Mutating a nanobody against a CesT family chaperone

Our target is a CesT family type III secretion system chaperone from Mailhella.

Here is the target sequence: MLEHEIEAFGRRIGLESLSFSPEGLVRLDIANIGSFYLEKAEDNGRGEILAYLSAPLPEHDTAAVRRLLALCDYRRGLPMPLAAGFFSGRGMLLTRMEEEKVTAASLENALRFLADLMHGA

And here is the starting nanobody, numbered sequentially along the chain: QVQLVQSGGGLVQAGGSLRLSCAASVRIRRLFIVGWYRQAPGKQRELVADIIGREEIRYADSGKGRFTISRDNAKNTVYLQMNRLKPEDTAVYYCHAVYFRDRFEEAWGQGTQVTVSS

Every structure and every binding outcome we discuss is a computer prediction rather than a measurement.

We begin with V98M/F104L, in the nanobody's CDR3, and computed binding goes down sharply. In the starting design, our first template, V98 rests against target F87, while F104 lies across target A83, A84, F87, M92 and L94. The variant cannot be placed reliably on the target. Leucine may cover that hydrophobic patch less well than a ring, or methionine may fit poorly, but this pair cannot tell us which. We keep neither.

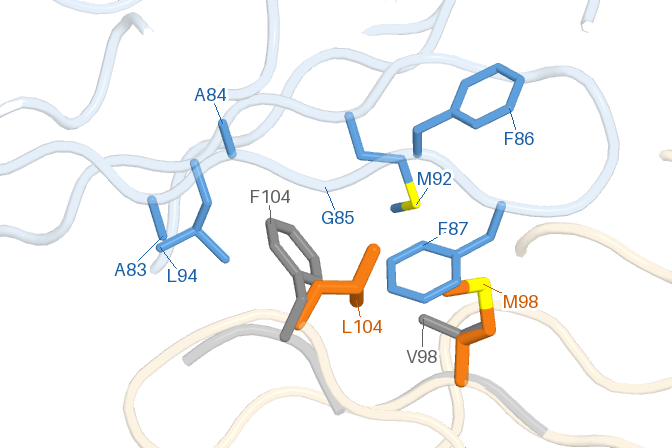
V98M/F104L is laid onto the template's pose near target F87, M92 and L94, with old side chains in gray, new ones in orange and target residues in blue. Throughout, dashed lines are the polar contacts of just the one model drawn; the text follows the consensus of the predictions, so the two can differ.

With D102E, also in CDR3, computed binding stays about level. Neither aspartate nor the longer glutamate holds a steady contact with the target, which probably explains the indifference. Elsewhere, nanobody D50 gains a hydrogen bond to target S88, and nanobody I33 loses touch with target M92. The template stays as it is.

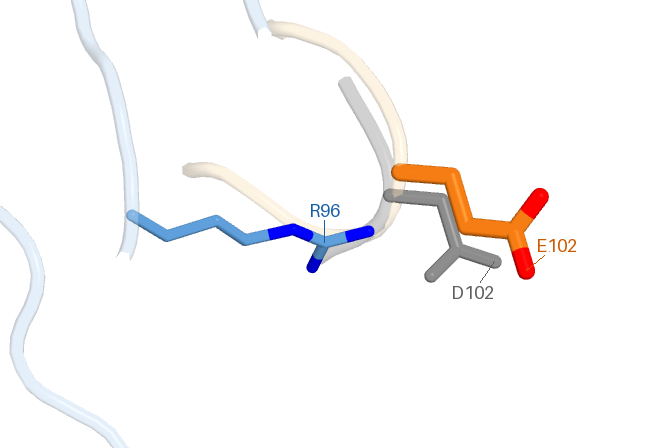
D102E is shown with target R96.

In CDR2, E56I is predicted to weaken binding. The glutamate lies against target R27 and forms salt bridges with both that arginine and target R90. With isoleucine, the nanobody's position becomes uncertain. The likely reason is that a hydrocarbon side chain offers nothing to balance those positive charges, so we keep E56.

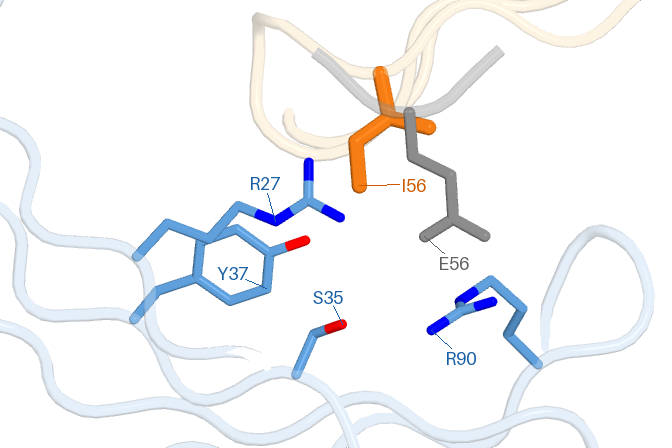
E56I is shown with target R27, Y37 and R90.

Over in CDR1, I33L leaves the modelled interface about as good as before. Isoleucine sits against target M92, whereas leucine only grazes target S88. That suggests the M92 contact contributes little from this position, and the mutation is not carried forward.

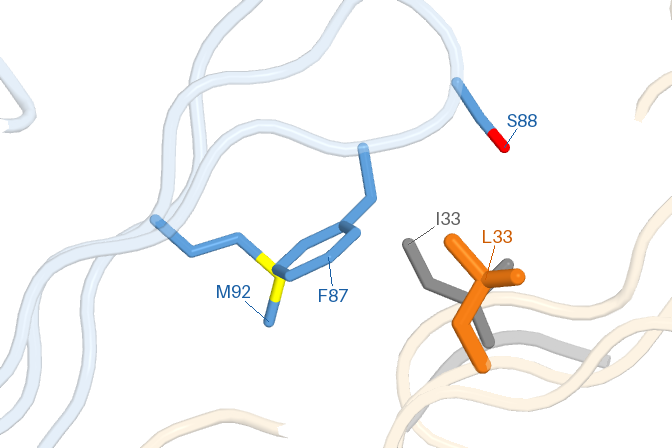
I33L appears beside target F87, S88 and M92.

Next is R58Y, in CDR2, and the modelled interface deteriorates. The arginine hydrogen-bonds to the backbone of target S88 and lies against target R90, despite their like charges. Tyrosine would remove that repulsion, yet the variant finds no dependable binding position. We can infer that arginine's reach and backbone hydrogen bond may be worth more than the repulsion costs. R58 stays.

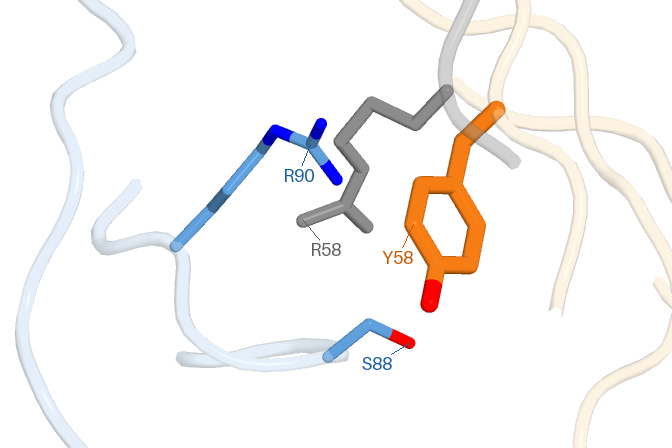
R58Y is shown with target S88 and R90.

The CDR3 charge reversal E106K makes computed binding go down. In the template, the glutamate leans on target F87 and has no salt bridge to the target. The lysine variant's structure is too uncertain to read, so the contacts do not explain why it fares worse. We set it aside.

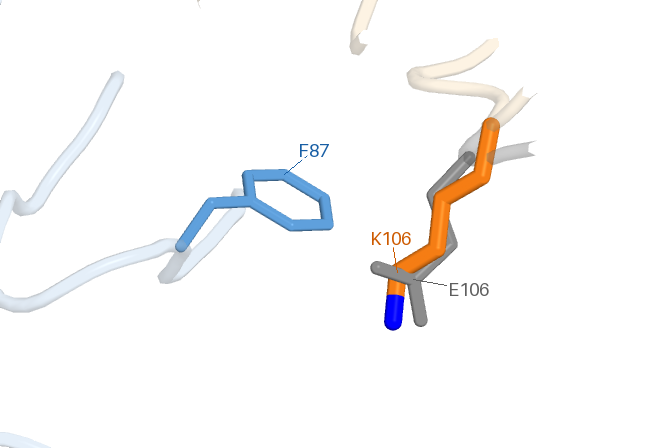
E106K appears next to target F87.

At the same position, E106Y is predicted to weaken binding greatly. An aromatic ring might seem a natural partner for target F87, but no trustworthy complex emerges. Perhaps this spot has too little room for a ring, or perhaps the negative charge helps indirectly. Glutamate outperforms both replacements and remains in the template.

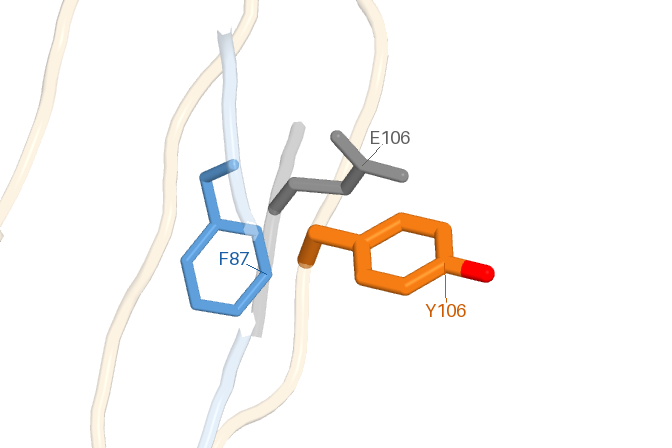
E106Y appears next to target F87.

Now take F100Y, in CDR3: computed binding goes up. Phenylalanine contacts target A83, L94 and R96, while tyrosine lies against target L50, A83 and L94. Other nanobody residues gain too, with I33 meeting target F87, D50 hydrogen-bonding to target S88, and E55 forming a salt bridge with target R27. Tyrosine keeps the ring and adds a hydroxyl, which plausibly suits a hydrophobic patch bordered by an arginine. This variant becomes the template.

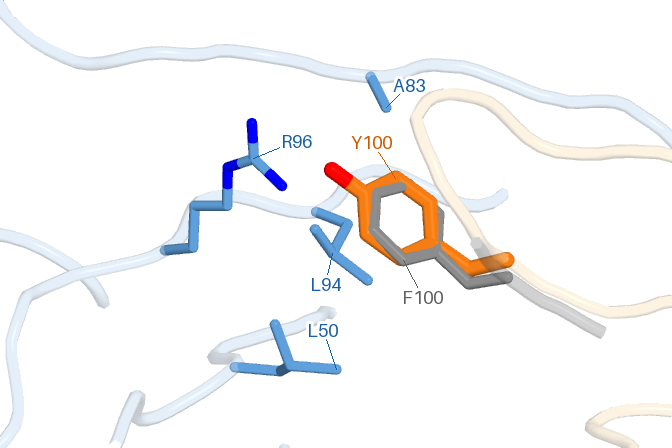
F100Y is shown among target L50, A83, L94 and R96.

On that template we try F104S, in the same loop, and the modelled interface deteriorates badly. The phenylalanine spans target A83, A84, F87, M92 and L94, and with serine the nanobody has no well-defined seat. A small polar side chain presumably leaves this greasy surface uncovered. Because the mutation comes alone, we can assign the loss to position 104, and we keep the ring.

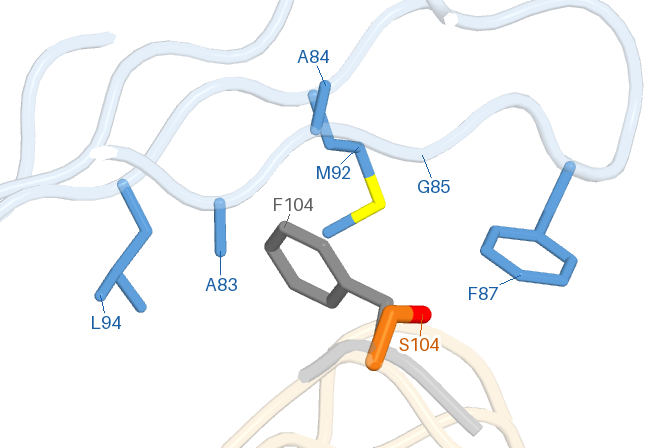
F104S is laid onto the template's pose near target A83, A84, F87, M92 and L94.

Back in CDR2, E55T is predicted to leave binding essentially unchanged. Glutamate's salt bridge to target R27 gives way to a hydrogen bond from threonine, and nanobody E56 settles against the same arginine. Meanwhile, nanobody I33 loses its contact with target F87, and nanobody D50 and R58 give up a hydrogen bond and a packing contact, respectively, at target S88. A negative charge at 55 therefore seems dispensable, but with no gain the template keeps E55.

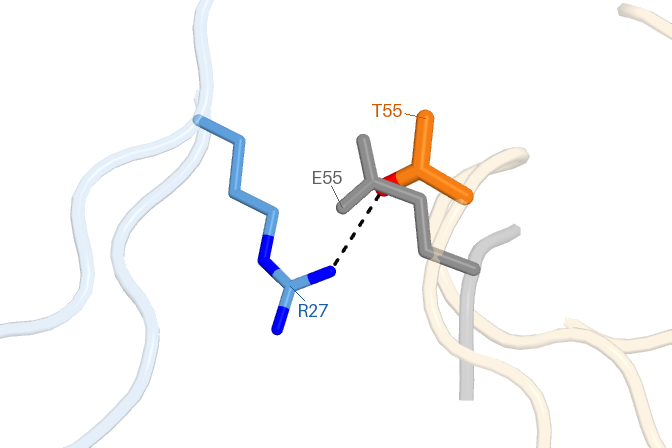
E55T is shown with target R27.

Computed binding holds roughly steady with F32Y, in CDR1. Either ring sits against target Y52, M92 and L94, and the new hydroxyl adds a hydrogen bond to target E39. An extra hydrogen bond need not be a net gain, possibly because both partners must shed water to form it. We stay with F32.

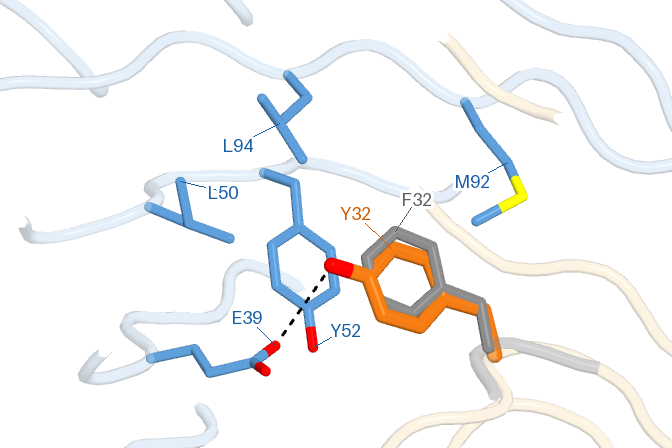
F32Y is shown among target E39, Y52, M92 and L94.

V98M, this time by itself, is predicted to weaken binding. Valine at this CDR3 position touches target F87, and methionine reaches target M92 as well. So more contact is not automatically better. The longer, more flexible chain may crowd its neighbors or be costly to hold still. Valine stays.

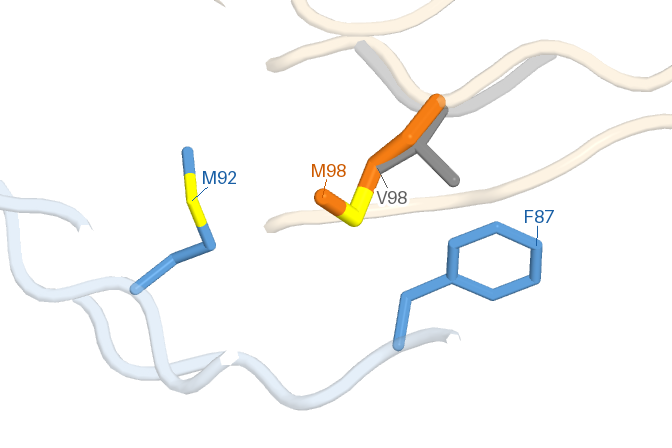
V98M appears beside target F87 and M92.

With F32Q/F104T, spanning CDR1 and CDR3, computed binding goes down steeply. In the template, both rings lie on target M92 and L94, with F32 extending to target Y52 and F104 to target A83, A84 and F87. The polar replacements yield no reliable arrangement of the two proteins. Lost hydrophobic cover is the likely cause, in line with F104S, though we cannot separate out the share of F32Q. Both mutations are dropped.

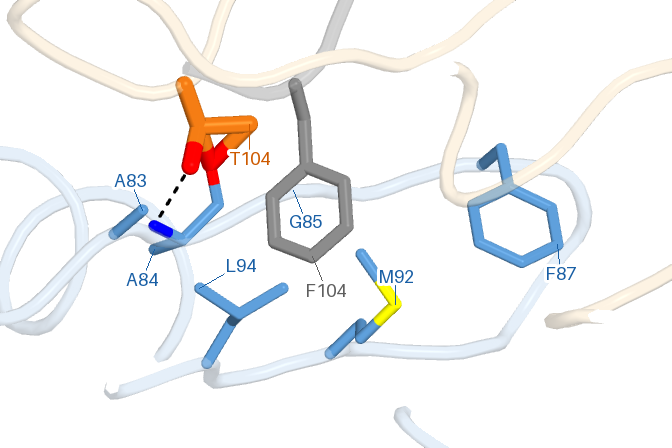
F104T is shown with target A83, A84, F87, M92 and L94.

Then comes G53A/E55H, in CDR2, and the modelled interface improves. Glycine only brushes target R27 and Y37, whereas alanine sets its methyl group against that tyrosine. Histidine replaces the salt bridge to target R27 with a hydrogen bond. Around them, nanobody F32 trades target L94 for target Y37, nanobody R54 settles against target E23, and nanobody F104 reaches target Y52. The links from nanobody I33 to target F87 and from nanobody D50 to target S88 disappear. Alanine may fill a small gap and stiffen the loop, but neither mutation is tested alone, so the credit goes to the pair. Both enter the template.

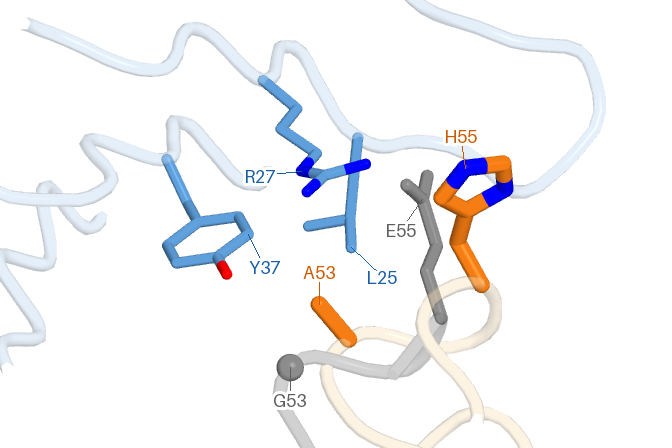
G53A/E55H is shown with target L25, R27 and Y37.

Next door in CDR2, I52F is predicted to strengthen binding greatly. Isoleucine scarcely reaches target Y37 and R90. Phenylalanine presses against both, and against target Y52, S54 and M92 as well. Nanobody F32 shifts from target Y37 to target L50 and L94, nanobody I33 regains target F87, and nanobody F104 lets go of target Y52. The broad, flat ring appears to fill an underused space on the target's strands, lined by tyrosines, a methionine and the stem of an arginine. F52 joins the template.

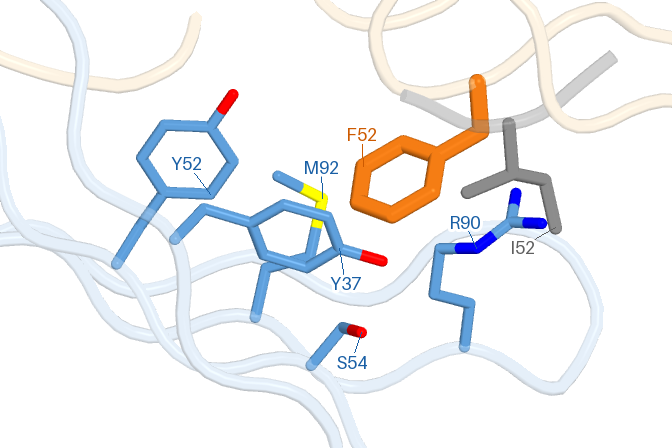
I52F is shown among target Y37, Y52, S54, R90 and M92.

When we make F52Q/Y100H, across CDR2 and CDR3, the modelled interface deteriorates severely. Glutamine hydrogen-bonds to target Y37, S54 and R90, but of the ring's packing it retains only that with R90. Histidine keeps tyrosine's contacts with target A83 and L94, and the hydrogen bond to target R96 seen in the current template, while losing target L50. Also gone are the salt bridge from nanobody R29 to target E42 and the packing of nanobody L47 and R54 against target S88 and E23, respectively. New hydrogen bonds apparently fail to repay the lost hydrophobic contact, although we cannot divide the blame between the mutations. We take neither forward.

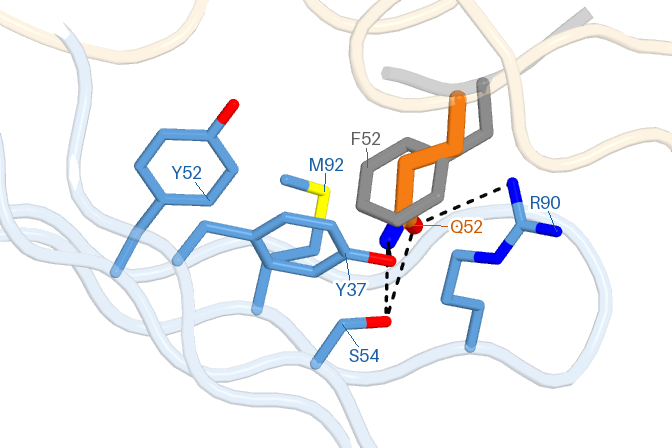
F52Q is shown among target Y37, Y52, S54, R90 and M92.

For D50W, in CDR2, computed binding goes down a long way. In the template, the aspartate forms a salt bridge with target R90. Tryptophan lies against target S88 and R90 but cannot pair with the charge. Nanobody F52 also loses its contact with R90, while nanobody R29 and L47 lose target E42 and S88, respectively. The bulky ring probably both removes a useful charge pair and disturbs its neighbors, so D50 stays.

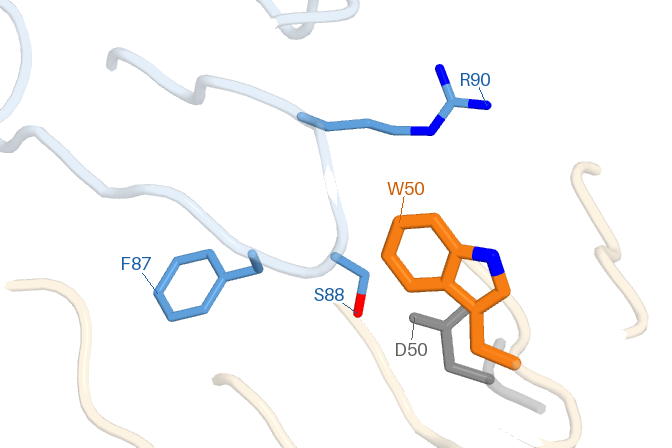
D50W appears beside target F87, S88 and R90.

The best design overall is therefore I52F/G53A/E55H/F100Y. Its interface is modelled with confidence, and it is predicted to bind far better than the starting nanobody.

Here is its sequence: QVQLVQSGGGLVQAGGSLRLSCAASVRIRRLFIVGWYRQAPGKQRELVADIFARHEIRYADSGKGRFTISRDNAKNTVYLQMNRLKPEDTAVYYCHAVYYRDRFEEAWGQGTQVTVSS

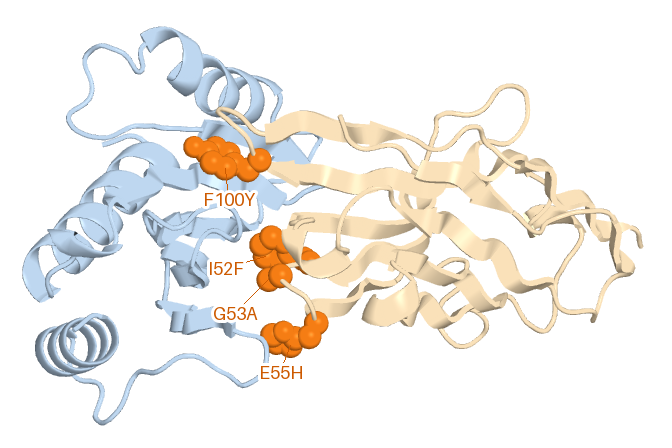
The whole final complex has the target in pale blue and the nanobody in pale orange, with the side chains of I52F/G53A/E55H/F100Y as orange spheres.

So what does this target want from a binder? The predictions favor aromatic cover over the exposed face of its strands. Nanobody F104 lies on the patch around target F87, M92 and L94, and nanobody F52, the source of the largest gain, fills the space by target Y37, Y52 and R90. Tyrosine is preferred to phenylalanine at nanobody position 100, while either serves at 32.

Around that core, the predictions favor keeping nanobody D50 and E56 as acidic partners for target R90 and R27, and nanobody R58 for its hydrogen bonding to the target backbone. They also favor a compact valine at 98, glutamate at 106, and alanine at 53 together with histidine at 55. Nanobody R29 and R54 pair with target glutamates in the final model, though neither is tested by mutation.

What the predictions discourage is trading the core rings for smaller polar side chains, replacing the acids at nanobody positions 50 and 56 with hydrophobic residues, and adding bulk at 50, 98 or 106. A much larger side chain pays off in these models where the old one falls short of the target, as it does at position 52.